Side-chain swaps in a nanobody against an acyl carrier protein

The starting design was a nanobody of 123 residues, and it had no well-defined place on its target, an acyl carrier protein from Pseudomonadota. All structures and binding effects described here were computed, and none was measured.

Target sequence: MSERITKNEIRGRLVDMVAHALESPPQGIRCDILLSKLGVDSMAVVDMSAQLEAWLHMEIEPTIVWDYPTIDAMASYLEEQYLARASLS

Starting nanobody: QVQLVESGGGLVQAGGSLRLSCTASGRTISTYDMAWFRQAPGKERDRVSAIFYDGSLTWYHDSVKGRFTISRDNAKNTVYLQMNSLKPEDTAVYYCAANSDTALGNPALIQYWGQGTQVTVSS

This is the structural model for those sequences.
């Protein structure tokens, strides 16, 4: 569909969430290093997963941070899941 | 330094149960996420279960959901894996892992490993 959410949009939203959690400007947020190295802890990831669920309208377990621990990796995974959900409906 | 020692492995018949323990020494694990991995002969080491540092969230591989339960007792510096309804496919060396970072999914990034305990499930 022409209104599909893209990886770049997911990455941008993740950057904004991380920037908010860290009280930092979003342009300084690296997408290719571990969230823990950015200073994002497990409880912030729980909050981020709830925001992503509300936005993408799909179940997102916060434990995915253990498999996709950078913004880039998580964005790729979420796009894949989003597209898979859309193709079933 | 954190030293992790697993125990509770053994030989059990299919359908049986085992409880694995992993006790840490050197430092408290109360700020570490913990996981159990397993490695069957000729296979890569795969994550079986994981638990947040405060016990608030758990994760299970699909092949063990409903059969395995991870828990932790931070006062005893110990993490557990209760394994019920065991199958021959669960035969492996089980490893305890600890990481203060968010990357429990990548074995290369794990800070601390135990030496492993053998679980053998006979049919």
């Amino acid at each position: 569909m022409s209104e599909r959410i893209t990886k770049n949009e997911i990455r941008g939203r993740l950057v904004d969430m991380v920037a908010h959690a860290l009280e930092s400007p979003p342009q300084g947020i690296r997408c290719d290093i571990l969230l823990s190295k950015l200073g994002v802890d497990s409880m912030a990831v729980v909050d981020m997963s709830a925001q992503l669920e509300a936005w993408l309208h799909m179940e997102i377990e916060p434990t995915i941070v253990w498999d996709y621990p950078t913004i880039d990796a998580m964005a790729s995974y979420l796009e894949e899941q989003y597209l898979a959900r859309a193709s079933l409906s | 330094q954190v030293q992790l020692v697993e125990s509770g492995g053994g030989l059990v018949q299919a359908g049986g149960s085992l409880r694995l323990s992993c006790t840490a020494s050197g430092r408290t694990i109360s700020t570490y996420d913990m996981a159990w991995f397993r490695q069957a002969p000729g296979k890569e080491r795969d994550r079986v279960s994981a638990i947040f540092y405060d016990g608030s969230l758990t994760w299970y591989h699909d092949s063990v959901k409903g059969r395995f339960t991870i828990s932790r007792d931070n006062a005893k510096n110990t993490v557990y894996l209760q394994m019920n309804s065991l199958k021959p496919e669960d035969t492996a060396v089980y490893y305890c892992a600890a990481n203060s970072d968010t990357a429990l999914g990548n074995p290369a990034l794990i800070q601390y490993w135990g030496q492993g305990t053998q679980v053998t499930v006979s049919s």

Residues are numbered sequentially along each chain, without an antibody numbering scheme. Each trial was compared with the parent, meaning the best design up to that point. Swaps were always in the binder, and target residues are identified as such.

The first trial was Leu104→Lys in CDR3, where the unsettled parent gave leucine no assignable contacts. The predicted outcome for engagement of the target was a loss. Trading a hydrophobic side chain for a charged one left the position of the binder just as uncertain, so there was no structural explanation.

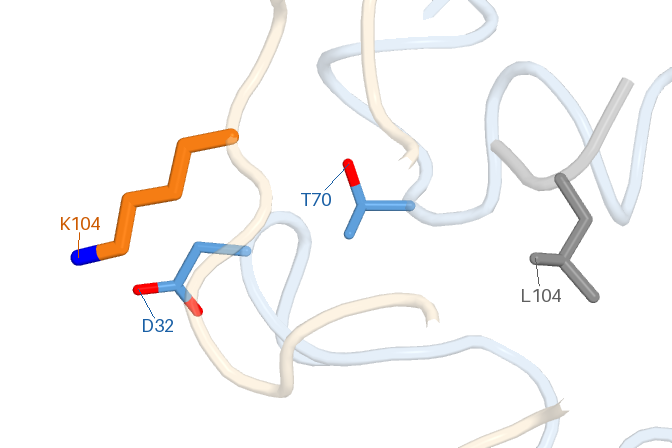
Leu104→Lys near target Asp32 and Thr70, with the old binder overlaid on the new pose, the old side chain gray, the new one orange and target residues blue. Only one of the repeated predictions is pictured each time, with dashes for its possible hydrogen bonds; the description keeps to bonds found in a majority of the models.

Ile51→Leu/Asp101→Leu changed CDR2 and CDR3 together, at residues with no known partners. The computed consequence for complex formation was unfavorable. No reliable pose emerged, and the effects of reshaping one side chain and removing the charge of the other could not be separated.

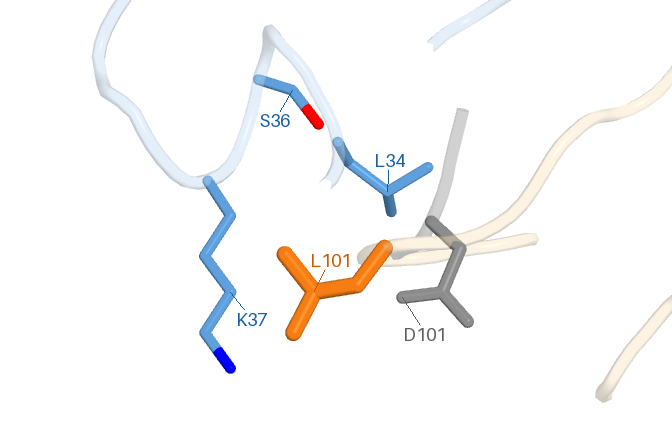
Asp101→Leu with target Leu34, Ser36 and Lys37, the old binder overlaid on the new pose.

Next came Leu57→Met in CDR2, whose contacts were likewise undefined. When it was introduced, the modelled complex was weaker. Methionine is hydrophobic like leucine but more flexible, and with the binder still unplaced the cause remained unclear.

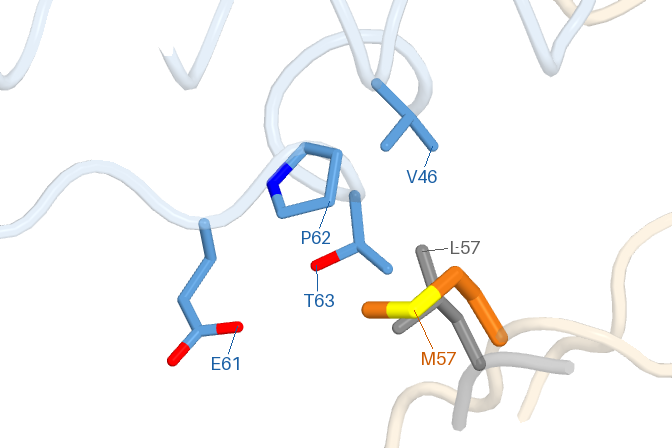
Leu57→Met with target Val46, Glu61, Pro62 and Thr63.

Asp33→Gln replaced a short acid in CDR1, as yet without an identifiable partner, with a longer neutral amide. This swap was expected to weaken the complex. The variant also lacked a dependable pose, so no particular contact could be blamed.

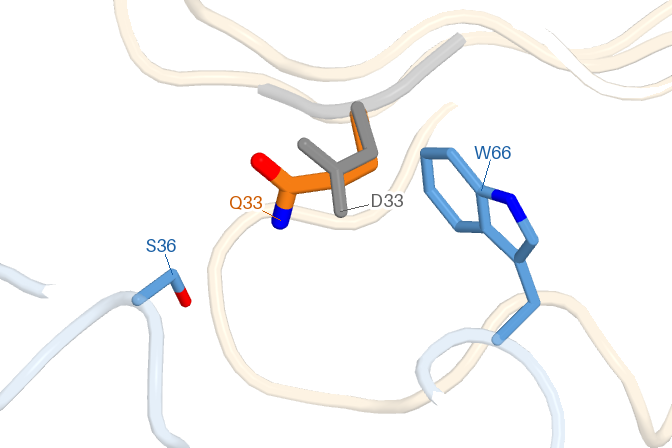
Asp33→Gln with target Ser36 and Trp66, the old binder overlaid on the new pose.

Asp54→Lys reversed the charge of a CDR2 residue whose surroundings on the target were unknown. Put simply, the binder was predicted to stick less tightly. The positive charge brought no settled interface that could have explained why.

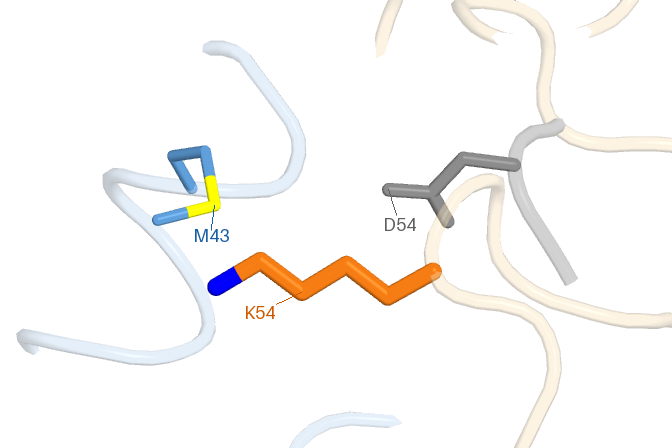
Asp54→Lys with target Met43.

Ile51→Pro/Tyr53→Ser altered two CDR2 residues, neither with established contacts. The pair came out as a loss in predicted engagement, again without a trustworthy pose. Proline restricts the backbone and serine gives up an aromatic ring, and either might have been costly.

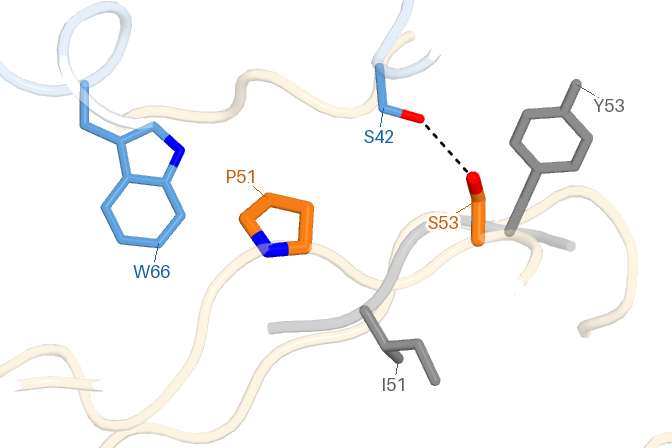
Ile51→Pro/Tyr53→Ser with target Ser42 and Trp66, the old binder overlaid on the new pose.

Tyr53→Trp enlarged the ring of that same unplaced tyrosine. Its predicted effect on complex formation was a gain, and the variant became the parent. The binder now adopted a defined pose, with Trp53 lying against target Ser36, Val40 and Asp41 and hydrogen bonding to the backbone of target Val40. The indole ring of tryptophan offers both a broad face and an NH donor, a combination that probably suited this loop of the target.

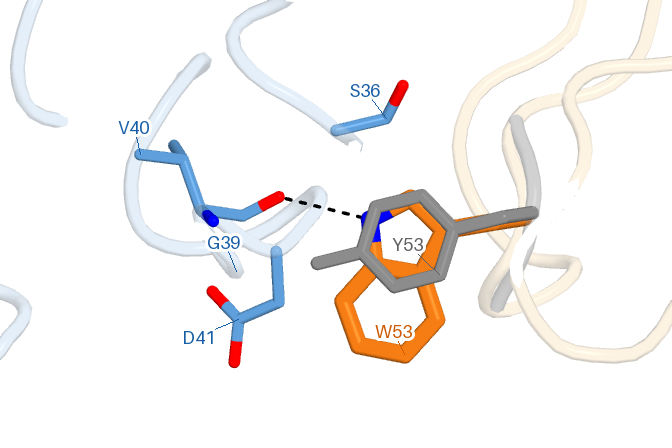
Tyr53→Trp with target Ser36, Gly39, Val40 and Asp41.

Phe52→Trp changed the neighboring ring, which rested against target Ser36, Asp41, Ser42, Val45, Val65 and Trp66. With this swap the modelled complex was tighter, and it was carried forward. Trp52 kept all those partners, reached target Leu35 and added a hydrogen bond to the backbone of target Val40, while binder Leu57 lost contact with target Pro62. Tryptophan likely filled the site more fully and supplied a donor that phenylalanine lacks.

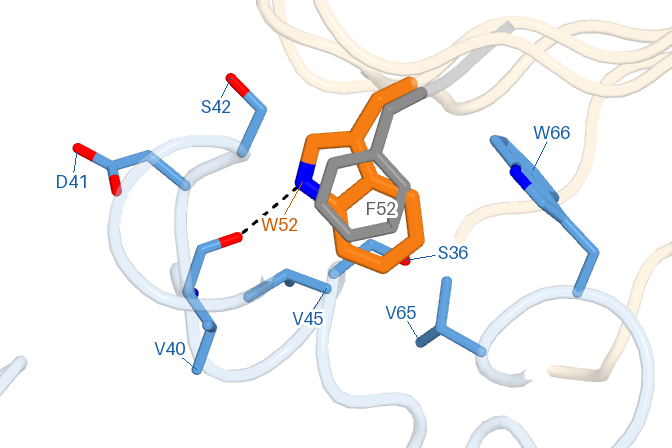
Phe52→Trp with target Ser36, Val40, Asp41, Ser42, Val45, Val65 and Trp66.

Asp101→Gln concerned a CDR3 residue that only grazed target Leu34 and Lys37. The swap was expected to loosen the complex. Glutamine brushed the same residues, so the contacts did not explain the result, although a longer-range attraction between the acid and target Lys37 may have been lost.

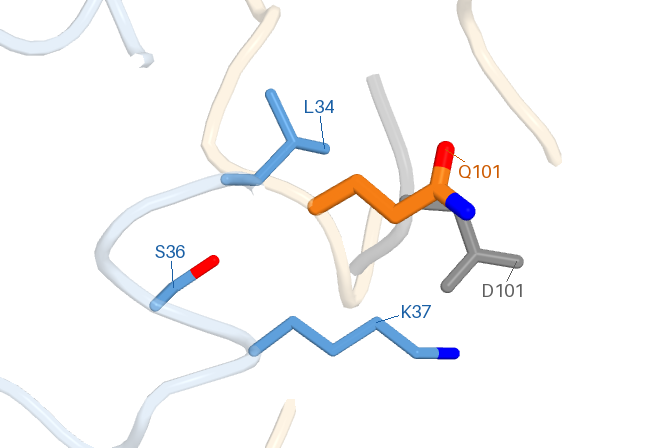
Asp101→Gln with target Leu34, Ser36 and Lys37, the old binder overlaid on the new pose.

Asp33→Trp/Ser100→Arg followed. Asp33 had hydrogen bonded to target Ser36 and leaned on target Trp66, while Ser100 in CDR3 had only skimmed target Leu34 and Lys37. In the prediction, the pair made the binder stick less tightly. Trp33 still met target Trp66 but lacked the hydrogen bond, and Arg100 pressed against target Lys37. Binder Leu57 regained target Pro62, while framework Arg47 lost a hydrogen bond to the backbone of target Trp66. The missing bonds or the adjacent positive charges could have been responsible, and neither swap could be singled out.

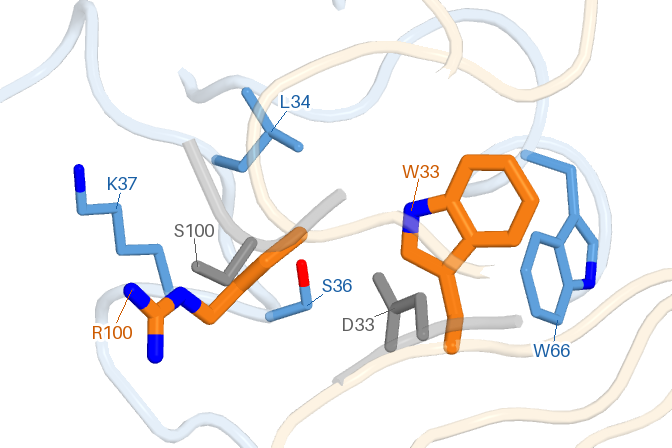
Asp33→Trp/Ser100→Arg with target Leu34, Ser36, Lys37 and Trp66.

Ile51→His replaced a residue in only glancing contact with target Trp66. The outcome for predicted engagement was a large loss, and the defined pose disappeared. So slight a contact could hardly account for that. Isoleucine more likely supported CDR2 from within, a job for which a polar ring is poorly suited.

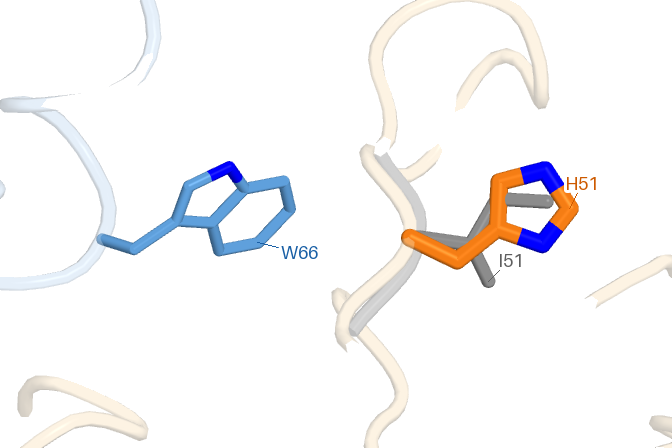
Ile51→His with target Trp66.

Trp52→Gln removed the ring that spanned the target site from Leu35 to Trp66 and bonded to its Val40 backbone. The computed cost to complex formation was large, and the binder could no longer be placed reliably. Glutamine can also donate a hydrogen bond, but both phenylalanine and tryptophan had supported a pose, suggesting that aromatic bulk was the main requirement.

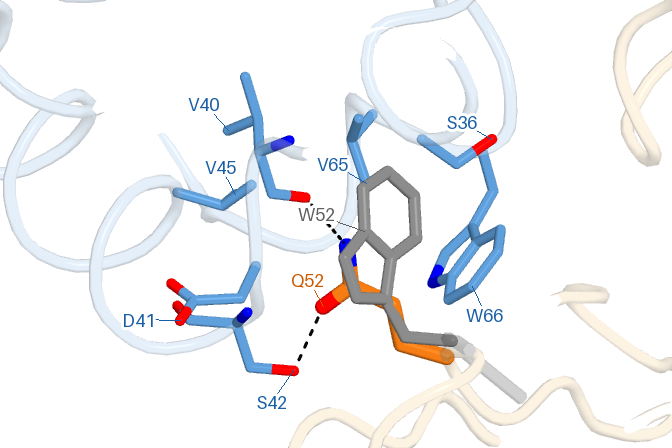
Trp52→Gln with target Ser36, Val40, Asp41, Ser42, Val45, Val65 and Trp66.

Ser56→Gly/Pro107→Glu changed a CDR2 serine that lightly brushed target Ser42 and a CDR3 proline with no persistent target contact. When both were introduced, the modelled complex was much tighter, and this variant became the parent. Neither new residue gained a partner. Instead, binder Leu57 packed against target Pro62, binder Asn99 hydrogen bonded to target Lys37, and binder Ala103 exchanged target Pro69 for target Ile33. Adding glycine and removing proline both free the backbone, which may have let the loops settle better, but neither swap was tested alone.

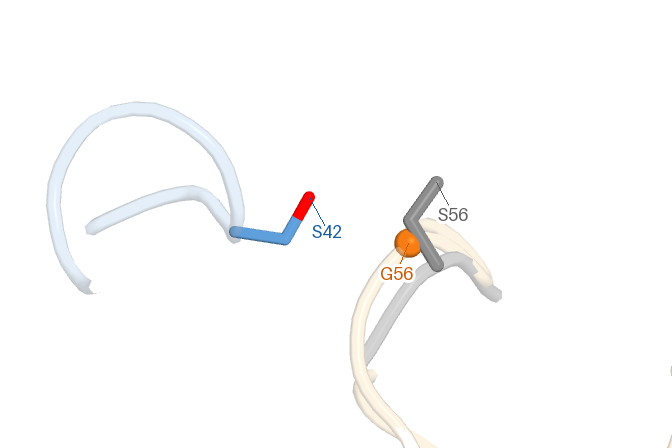
Ser56→Gly with target Ser42.

Leu109→Phe enlarged a CDR3 side chain that rested on target Leu34. It was expected to leave the complex about as strong as before, and the parent was retained. Phenylalanine found no lasting contact. Binder Asn99 lost its bond to target Lys37, and binder Ala103 lost both its backbone bond to target Leu34 and its packing against target Lys37. These peripheral contacts apparently carried little weight.

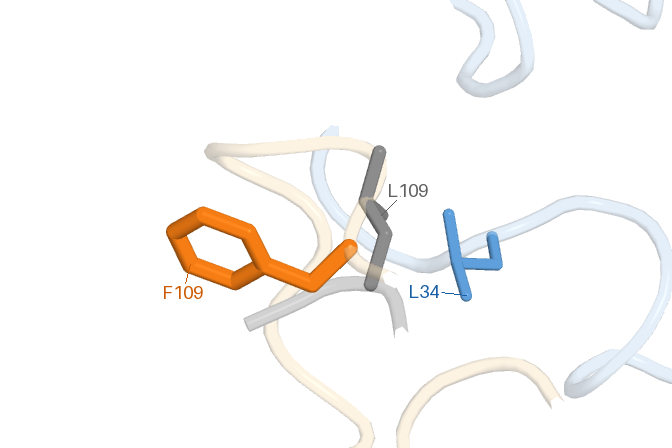
Leu109→Phe with target Leu34.

Thr58→Ile/Asn99→Thr paired a CDR2 residue at the fringe of target Thr63 and Trp66 with a CDR3 residue that hydrogen bonded to target Ser36 and Lys37. The binder was predicted to stick about as tightly as before, so the pair was not kept. Ile58 stayed at the fringe, and Thr99 merely grazed target Leu34 and Lys37. Binder Ala103 lost the same contacts as in the previous trial, and binder Leu109 left target Leu34. This edge again seemed tolerant, though one swap could have offset the other.

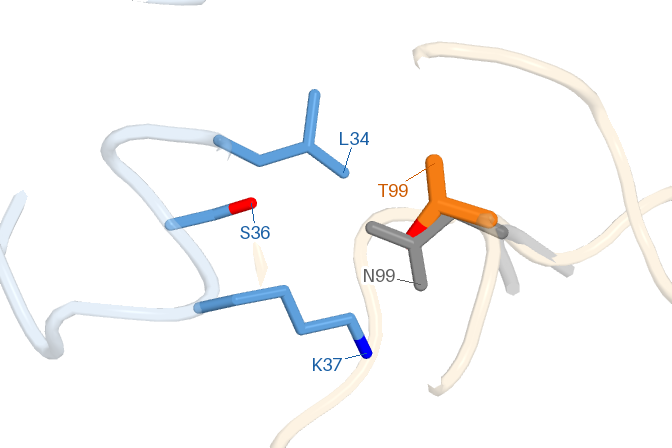
Asn99→Thr with target Leu34, Ser36 and Lys37.

Asp54→Arg replaced an acid that sat close to the like charge of target Asp41, packed against target Ser42 and hydrogen bonded to that serine's side chain and backbone. The result was a large loss in predicted engagement, with no reliable pose remaining. Charge alone would have favored arginine, yet lysine had also been unfavorable here. A short hydrogen-bond acceptor fitted to target Ser42 probably mattered more than the nearby repulsion.

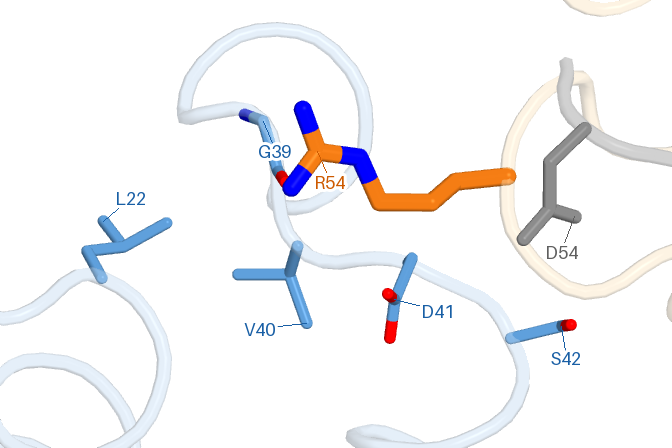
Asp54→Arg with target Leu22, Gly39, Val40, Asp41 and Ser42, the variant overlaid on the parent's pose.

Asp33→Gln/Gly56→Ile changed the aspartate bonded to target Ser36 and the glycine that skimmed target Ser42. The computed consequence for the complex was a loss. Gln33 packed against target Ser36 and Trp66 without the hydrogen bond. Ile56 and binder Leu57 both met target Ser42, the latter adding a backbone hydrogen bond, but binder Asn99 lost its bonds to target Ser36 and Lys37, and binder Leu109 left target Leu34. Every variant replacing Asp33 had fared worse, which hinted that its short acid mattered, although a stiffer backbone at position 56 could also have contributed.

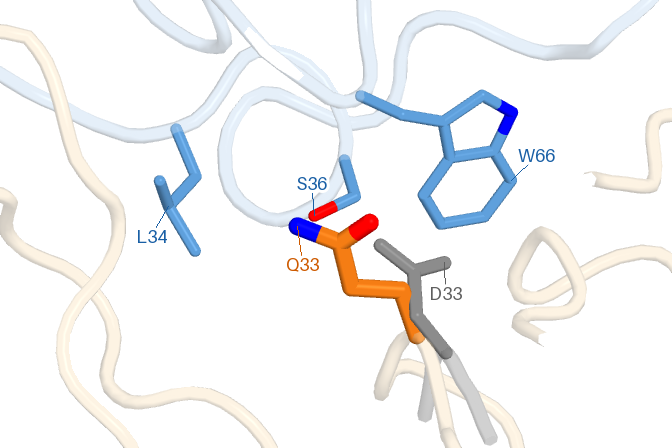
Asp33→Gln with target Leu34, Ser36 and Trp66.

Ile51→Val shortened the side chain that made only passing contact with target Trp66. The modelled complex was essentially no different, and the parent stayed. Valine made the same light contact. Unlike histidine, it preserved the hydrophobic, beta-branched character of isoleucine, consistent with a supporting role in CDR2.

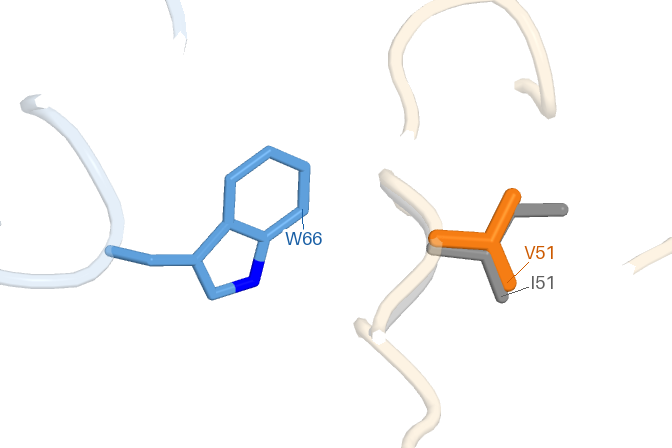
Ile51→Val with target Trp66.

Trp59→Phe shrank a CDR2 ring that lay against target Thr63 and Trp66. It was expected to leave binding roughly unchanged and was not carried forward. Phe59 kept only target Trp66. Binder Ala103 lost its backbone bond to target Leu34 and its contact with target Lys37, and binder Gly105 lost a backbone bond to target Asp32. A smaller ring against the target's tryptophan appeared sufficient.

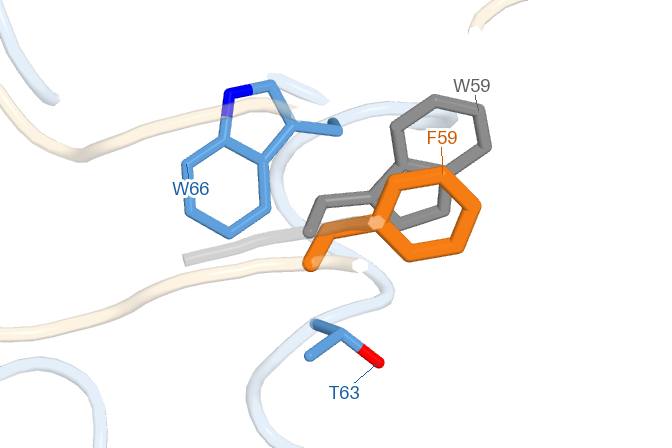
Trp59→Phe with target Thr63 and Trp66.

The best design overall carried Phe52→Trp/Tyr53→Trp/Ser56→Gly/Pro107→Glu. It had a well-defined modelled interface and was predicted to bind far better than the starting nanobody.

Final nanobody: QVQLVESGGGLVQAGGSLRLSCTASGRTISTYDMAWFRQAPGKERDRVSAIWWDGGLTWYHDSVKGRFTISRDNAKNTVYLQMNSLKPEDTAVYYCAANSDTALGNEALIQYWGQGTQVTVSS

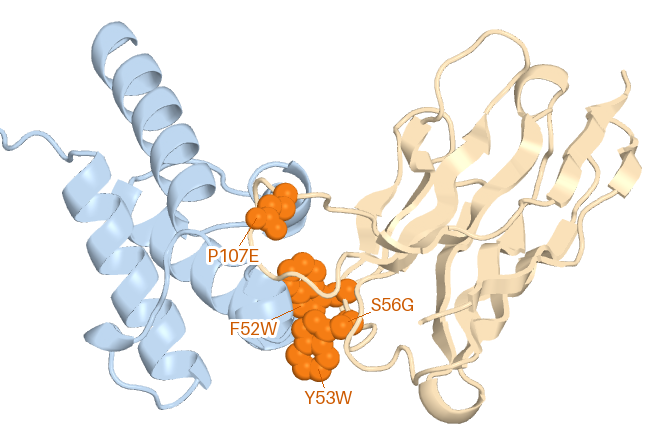
The whole final complex, with the target pale blue, the binder pale orange and the side chains that differ from the start as orange spheres.

The predictions favor an interface centered on CDR2, with tryptophans at binder positions 52 and 53. Both hydrogen bond to the backbone of target Val40, and Trp52 also covers a largely hydrophobic patch that includes target Leu35, Val45, Val65 and Trp66. Short acids are favored alongside them, with binder Asp54 bonding to target Ser42 and binder Asp33 to target Ser36. Target Trp66 is further covered by binder Ala50, by an aromatic ring at position 59 and by framework Arg47, which also forms a salt bridge with target Asp67.

Away from those contacts, the predictions favor isoleucine or valine at binder position 51, and Gly56 with Glu107 as a pair. The CDR3 contacts along target Asp32 to Lys37 appear more forgiving, although keeping binder Asp101 is favored. The changes to avoid are a nonaromatic polar residue such as glutamine at position 52, histidine at 51, bulkier replacements for Asp33, and a long positive side chain at 54, however inviting target Asp41 may look.